The site on BolA, a cell division protein from Oceanospirillales, posed a mixed chemical problem. A helical surface placed polar glutamines and charged side chains beside an aromatic tyrosine, while a neighbouring strand offered backbone groups for hydrogen bonding. A binder had to cover the nonpolar patches without leaving buried polar groups unpaired.

The target sequence was: MSSADIQALLEKEFPGSEITIEEGYHNEIEVVSEAFEGKSAVKRQQMVYKPLTELITGGTVHAVKISALTPAEKN

The starting binder, a nanobody (VHH), was: QLQLVESGGGLVQAGGSLRLSCTASGSAAVMGWFRQGPGKEREFVAVIFVVDGSAYYVDSVKGRFTISRDNAKNTLYLQMNSLKSEDTAVYYCAAALNEDLIKWGYWGKGTRVTVSS

This is the structural model for those sequences.
């Protein structure tokens, strides 16, 4: 799963969002979007994970850490 | 240590149904089903978030497969309807302990599903 593939899927799902991907032992993904307004932390995690499910293969380990914020929460 | 044991696999005719079960020895925050067909890489099938029961599927199984969980029995299910030959695979139960870091670190040994025409 490449950062470019992740970026493209998240841009499609969250138009106008600010997306930051940090590669490492896990892919650390931050999405800043107004779409998260009024959503619980759990629901936000699910909203971001959903478009990624087709890229997450079940090899030995596939790890993602997700931070989902509104623009107001970022600033 | 979380242990996962699958059951319910078997031979079924195309168009038929099977229900897979996965009994967990402890708690997980996210559980899912993966499958590996002959000569293929293991692929994602379905995921359920334990906290609220929300479920997500790979497109090829939407409308045919349903993931669910019985919290009292600590058991994950996959109801497979309208089976096709391309669903033939070893099906694996998997679990992640955290919702904010989804790492599929716990796996069962798998249960074989064969769909014949």
């Amino acid at each position: 799963m490449s950062s470019a593939d992740i970026q493209a899927l998240l841009e499609k799902e969250f138009p106008g969002s600010e997306i930051t991907i940090e590669e490492g032992y896990h892919n650390e993904i931050e999405v800043v979007s107004e779409a998260f307004e009024g959503k619980s932390a759990v629901k936000r995690q699910q909203m971001v994970y959903k478009p990624l499910t087709e890229l997450i293969t079940g090899g030995t380990v596939h790890a993602v850490k997700i931070s989902a914020l509104t623009p107001a929460e970022k600033n | 240590q979380l242990q996962l044991v699958e059951s319910g696999g078997g031979l079924v005719q195309a168009g038929g149904s099977l229900r897979l079960s996965c009994t967990a020895s402890g708690s997980a925050a996210v559980m899912g089903w993966f499958r590996q067909g002959p000569g293929k890489e293991r692929e994602f099938v379905a995921v359920i978030f334990v906290v609220d029961g929300s479920a997500y599927y790979v497109d090829s199984v939407k409308g045919r497969f349903t993931i669910s969980r019985d919290n009292a029995k600590n058991t994950l299910y996959l109801q497979m309807n309208s089976l096709k030959s391309e669903d033939t695979a070893v099906y694996y139960c998997a679990a992640a302990l955290n919702e904010d870091l989804i790492k599929w670190g716990y796996w069962g040994k798998g249960t074989r599903v064969t769909v014949s025409s």

Residues are numbered sequentially along each chain, not by an antibody scheme. Every structure and every effect on binding described here came from computation, not from measurement. Each variant introduced mutations into the incumbent, the best binder up to that point, and was compared with it.

## Variant 1: Phe49Asn

Phe49Asn made the modelled interaction far weaker. The binder's phenylalanine had rested against Gln46 and Tyr49 on the target helix, and with asparagine there, no reliable binding arrangement emerged. A short polar amide probably could not replace the broad nonpolar face of the ring. The starting design remained the incumbent.

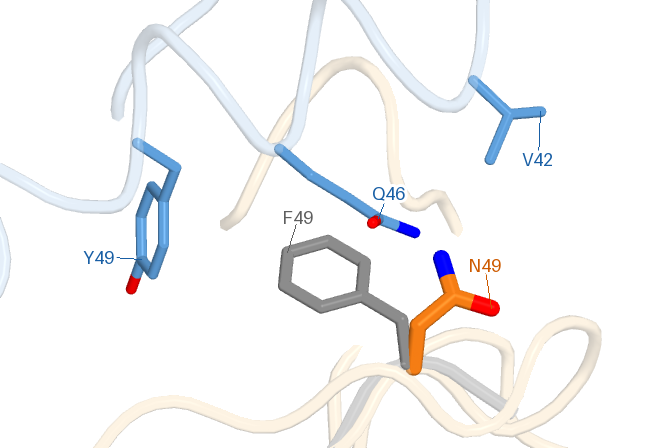
Phe49Asn is overlaid on the incumbent's pose near target Val42, Gln46 and Tyr49, with the old side chain grey, the new one orange and target residues blue. Here and below, any dashes link polar atoms that lie close in one sampled model; the text counts only contacts that most of the models share.

## Variant 2: Ser54Val

With Ser54Val, the modelled interaction stayed about the same. Serine had formed a hydrogen bond to target Gln46, whereas valine packed against that residue. The hydrogen bond from binder Tyr56 also moved from the side chain of target Gln46 to its backbone. Added packing may have balanced the lost polar contact, and the mutation was not adopted here.

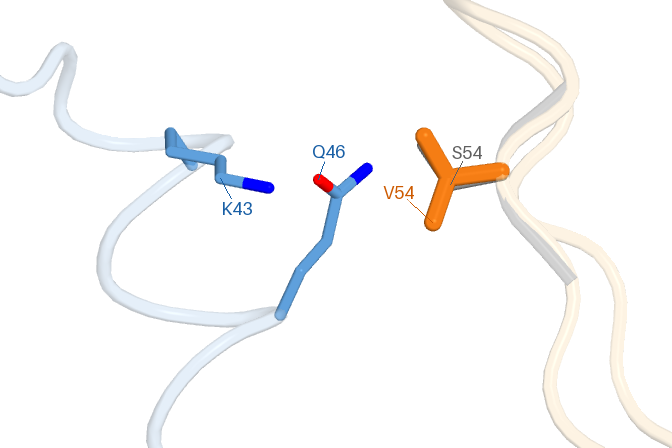
Ser54Val is shown beside target Lys43 and Gln46.

## Variant 3: Phe49Met and Tyr56Arg

Together, Phe49Met and Tyr56Arg greatly weakened the modelled interaction. Binder Phe49 had covered target Gln46 and Tyr49, while binder Tyr56 had hydrogen-bonded to Gln46 and lain against both it and target Lys50. The variant could not be placed with confidence and was dropped. Flexible chains may have fitted the helix less well than flat rings, although neither mutation could be blamed individually.

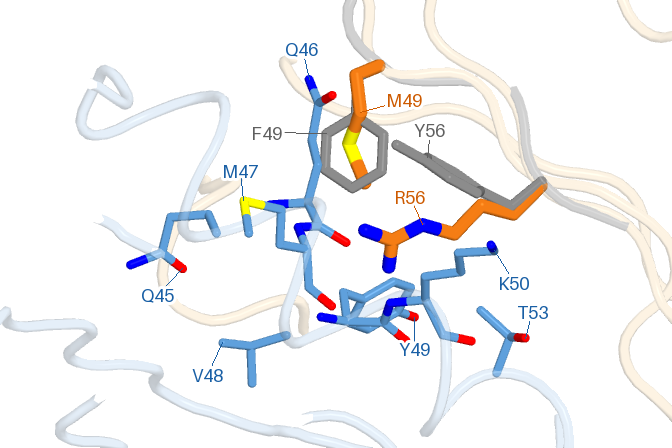
Phe49Met and Tyr56Arg are overlaid on the incumbent's pose near target Gln46, Tyr49, Lys50 and Thr53.

## Variant 4: Asp100Lys and Leu101His

The pair Asp100Lys and Leu101His gave a weaker modelled interaction and was set aside. Binder Asp100 had made a backbone-to-backbone hydrogen bond with target Ile66, and binder Leu101 had leaned on target His26 and Lys65. The new contacts were uncertain. A positive charge near target Lys65, or a more polar replacement for leucine, could have disturbed this loop.

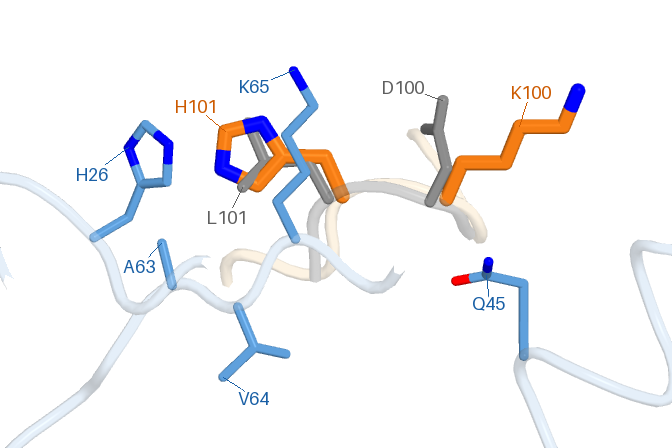
Asp100Lys and Leu101His appear with target His26, Gln45, Ala63, Val64 and Lys65.

## Variant 5: Ile102Phe

Ile102Phe left the modelled interaction far weaker. The binder's isoleucine had linked both parts of the site, with its side chain against target Tyr49 on the helix and its backbone hydrogen-bonded to that of target Val64 on the strand. Phenylalanine yielded no dependable pose. Being hydrophobic was apparently not enough, which suggested that shape mattered here, and isoleucine stayed.

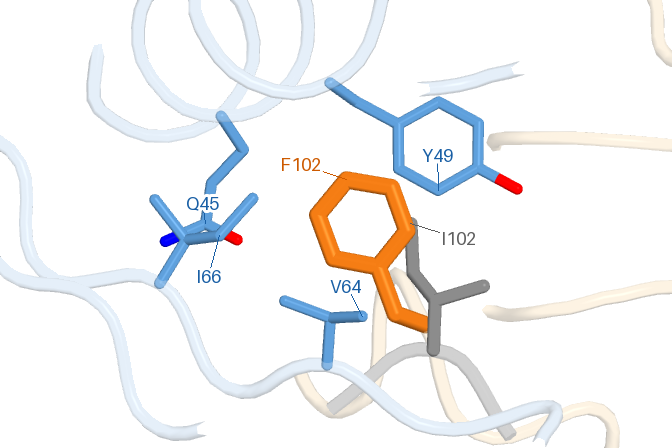
Ile102Phe is shown among target Gln45, Tyr49, Val64 and Ile66.

## Variant 6: Tyr56Lys

After Tyr56Lys, the modelled interaction became much weaker, so tyrosine was retained. Its ring had packed against target Gln46 and Lys50, and it had also hydrogen-bonded to Gln46. No trustworthy placement was found for the variant. Lysine lacks a flat packing surface, and its charge may also have been unwelcome beside target Lys50.

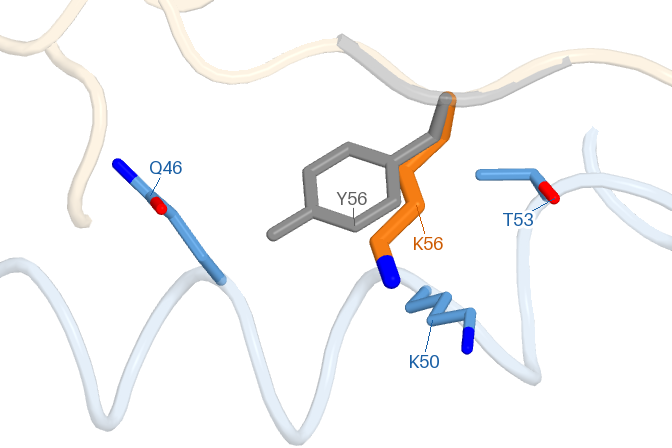
Tyr56Lys is superimposed on the incumbent's pose beside target Gln46, Lys50 and Thr53.

## Variant 7: Ser54Leu and Ile102Phe

Combining Ser54Leu with Ile102Phe sharply weakened the modelled interaction. The binder's serine had bonded to target Gln46, and its isoleucine had engaged target Tyr49 and Val64, but their replacements could not be located reliably on the target. Ile102Phe had already caused a large loss alone, so this discarded pair revealed little about leucine except that it offered no rescue.

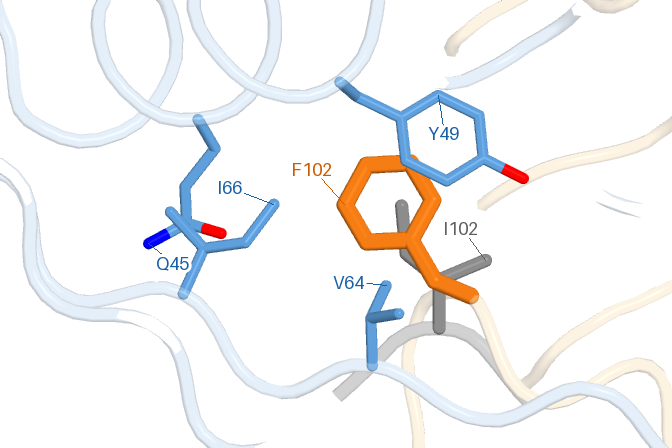
Ile102Phe is overlaid on the incumbent's pose among target Gln45, Tyr49, Val64 and Ile66.

## Variant 8: Asp100Asn and Ile102Thr

Asp100Asn and Ile102Thr produced a far weaker modelled interaction and were not kept. Both original residues had paired their backbones with the target strand, at Ile66 and Val64 respectively, and the variant had no convincing pose. Threonine branches like isoleucine but is smaller and polar, so it may have suited target Tyr49 poorly. The effect of removing aspartate's charge could not be separated.

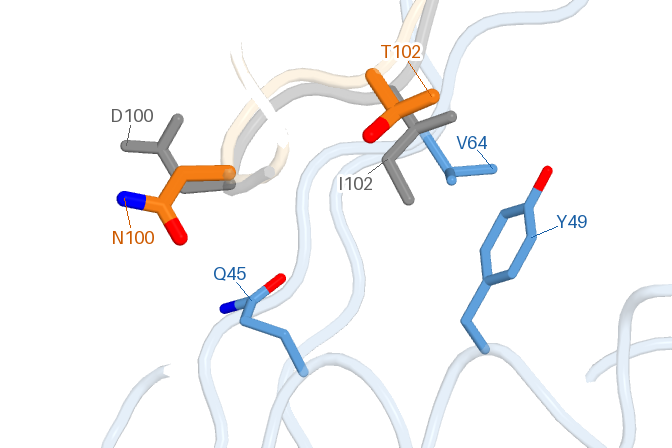
Asp100Asn and Ile102Thr are superimposed on the incumbent's pose near target Gln45, Tyr49 and Val64.

## Variant 9: Tyr56Asp and Leu101Tyr

With Tyr56Asp and Leu101Tyr, the modelled interaction got weaker, leaving the incumbent in place. Aspartate removed the ring that had lain against target Gln46 and Lys50, while tyrosine added bulk where leucine had met target His26 and Lys65. Either change could have been responsible, and the predicted geometry was too uncertain to distinguish them.

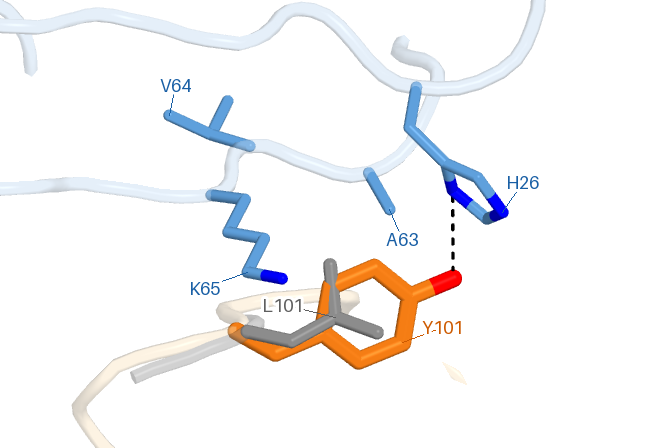
Leu101Tyr appears beside target His26, Ala63, Val64 and Lys65.

## Variant 10: Ser54Val and Asn98Arg

Ser54Val together with Asn98Arg made the modelled interaction far stronger, and this variant became the incumbent. Valine again traded a hydrogen bond for packing against target Gln46, and binder Tyr56 again switched its bond to that residue's backbone. Binder Glu99 and Asp100 gained packing against target Gln45, and binder Asp59 no longer sat close to the like charge of target Glu54.

Because Ser54Val alone had been neutral, the gain pointed to Asn98Arg, by itself or in concert with valine. Yet neither asparagine nor arginine at binder position 98 touched the target consistently, so direct contact did not explain it. Arginine may have influenced how the adjoining loop sat.

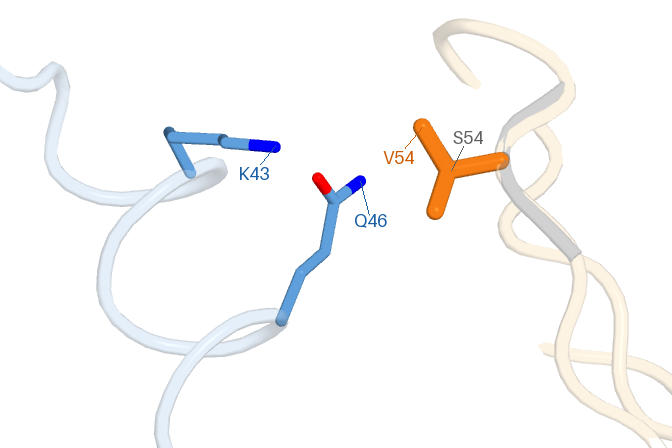
Ser54Val is drawn next to target Lys43 and Gln46.

## Variant 11: Val47Ser and Ile102Met

Introducing Val47Ser and Ile102Met into the new incumbent greatly weakened the modelled interaction. Binder Val47 had only grazed target Thr53, whereas binder Ile102 had contacted both helix and strand. No credible pose remained, and both mutations were dropped. Flexible methionine may have been a poor substitute for compact isoleucine, though a cost from serine could not be excluded.

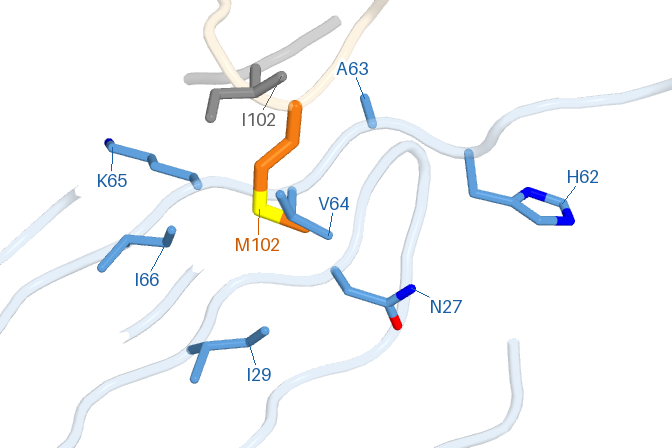
Ile102Met is overlaid on the incumbent's pose near target Asn27, Ile29 and His62 through Ile66.

## Variant 12: Glu99Gln

Glu99Gln strengthened the modelled interaction and was carried forward. Glutamate had packed against target Val42 and Gln45, while glutamine kept the Val42 contact and formed a hydrogen bond to Gln45. A neutral amide can both donate and accept hydrogen bonds and is easier to remove from water than a carboxylate, which probably helped. The gain came even though binder Arg98 now lay near the similarly charged target Lys65.

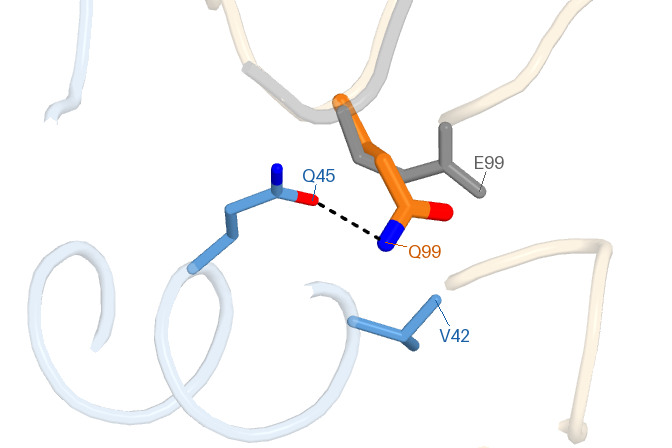
Glu99Gln is shown with target Val42 and Gln45.

## Variant 13: Ile102Asn

Under Ile102Asn, the modelled interaction became far weaker. In the incumbent, isoleucine packed against target Tyr49 and Val64 while keeping its backbone bond to Val64. Asparagine gave no reliable complex and was rejected. Along with the phenylalanine result, this suggested that the position needed both nonpolar character and a particular shape.

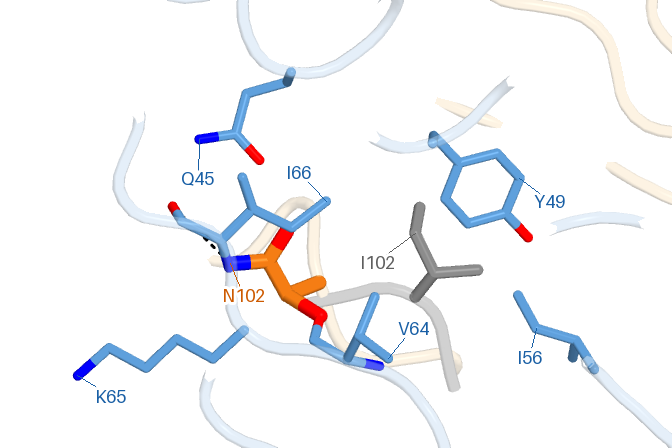
Ile102Asn appears among target Gln45, Tyr49, Ile56, Val64, Lys65 and Ile66.

## Variant 14: Asp100Ile and Ile102Met

Asp100Ile with Ile102Met led to a much weaker modelled interaction, and the incumbent stood. Binder Asp100 had touched target Gln45 and bonded to the backbone of target Ile66, while binder Ile102 had fitted against target Tyr49 and Val64. New contacts could not be assigned confidently. The loss was consistent with a preference for isoleucine at position 102, although methinine there had not been tested alone.

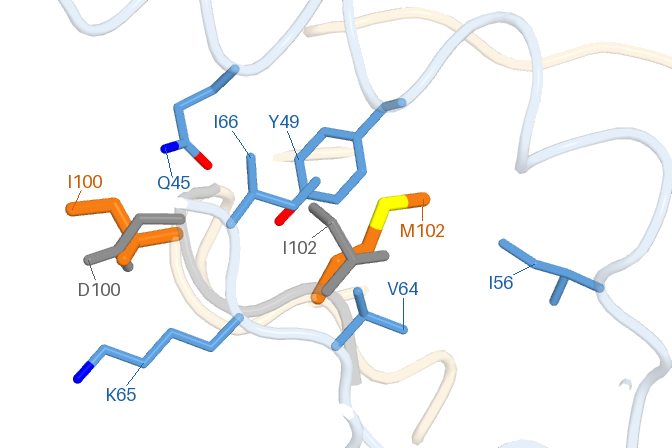
Asp100Ile and Ile102Met are drawn with target Gln45, Tyr49, Ile56 and Val64 through Ile66.

## Variant 15: Gln99Thr and Leu101Ile

Gln99Thr and Leu101Ile yielded a stronger modelled interaction, and both entered the incumbent. Threonine kept the hydrogen bond to target Gln45 but gave up packing against target Val42. Isoleucine contacted target His26 and Lys65, as leucine had. Binder Arg98 was no longer close to target Lys65, which may have eased repulsion. Both new side chains branch near the backbone and might have steadied the loop, but neither could be credited alone.

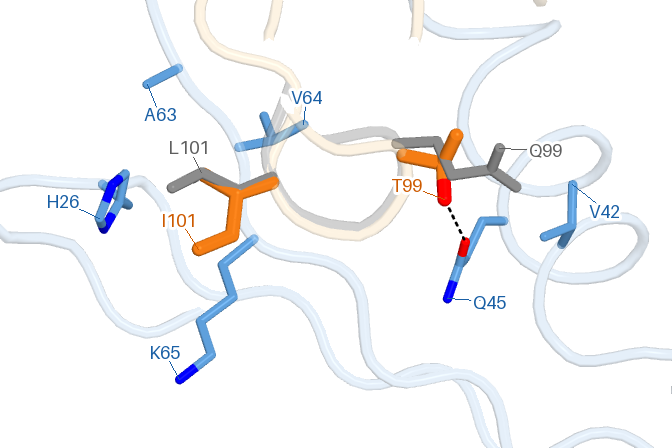
Gln99Thr and Leu101Ile are shown near target His26, Val42, Gln45 and Lys65.

## Variant 16: Val54Thr and Trp104Phe

Val54Thr and Trp104Phe left the modelled interaction essentially unchanged and were not adopted. Threonine rested against target Gln46, as valine had. Phenylalanine preserved tryptophan's packing against target Ile56 but, lacking a ring NH, lost the hydrogen bond to its backbone. Binder Tyr56 gained contact with target Tyr49, while binder Ile102 lost its packing against target Val64, so small gains and losses may have cancelled.

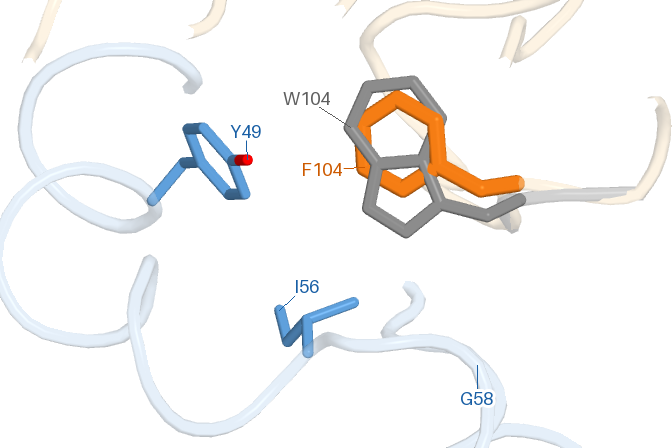
Trp104Phe appears beside target Tyr49, Ile56 and Gly58.

## The resulting design

Variant 15 was the best overall, with a modelled interaction far stronger than that of the start. It carried Ser54Val, Asn98Arg, Glu99Thr (by way of glutamine) and Leu101Ile, and its interface was predicted with confidence.

Its sequence was: QLQLVESGGGLVQAGGSLRLSCTASGSAAVMGWFRQGPGKEREFVAVIFVVDGVAYYVDSVKGRFTISRDNAKNTLYLQMNSLKSEDTAVYYCAAALRTDIIKWGYWGKGTRVTVSS

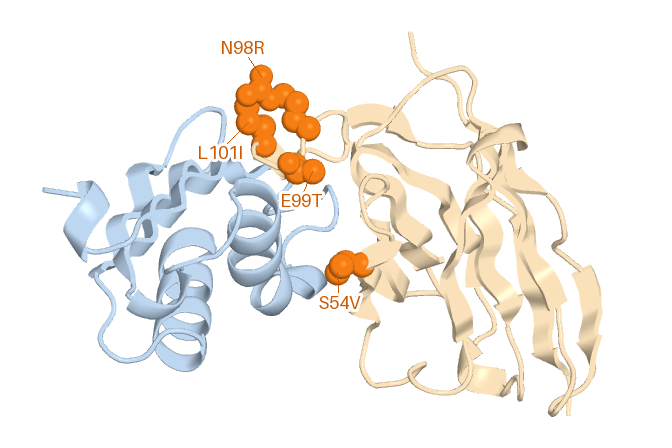
The whole final complex shows the target in pale blue and the binder in pale orange, with side chains that differ from the start as orange spheres.

Against the target helix, the predictions favoured aromatic side chains: binder Phe49 on target Gln46 and Tyr49, and binder Tyr56 on target Gln46 and Lys50. Along the strand, they favoured backbone pairing from binder Asp100 and Ile102 to target Ile66 and Val64, with the branched, nonpolar Ile102 also reaching target Tyr49. Binder Phe34, Phe44 and Trp107 added packing around target Thr53, Glu54 and Thr57, although their importance was untested.

The preferred binder loop had arginine at position 98, for reasons that remained unclear, a neutral hydrogen-bonding residue at 99 facing target Gln45, and an aliphatic residue at 101 against target His26 and Lys65. Binder position 54 tolerated small polar or nonpolar side chains, and 104 accepted a smaller aromatic ring in the one pairing tried. The predictions argued against exchanging the binder's rings at 49 and 56 for polar or charged side chains, and most consistently against replacing Ile102, since every variant that did so had a far weaker modelled interaction.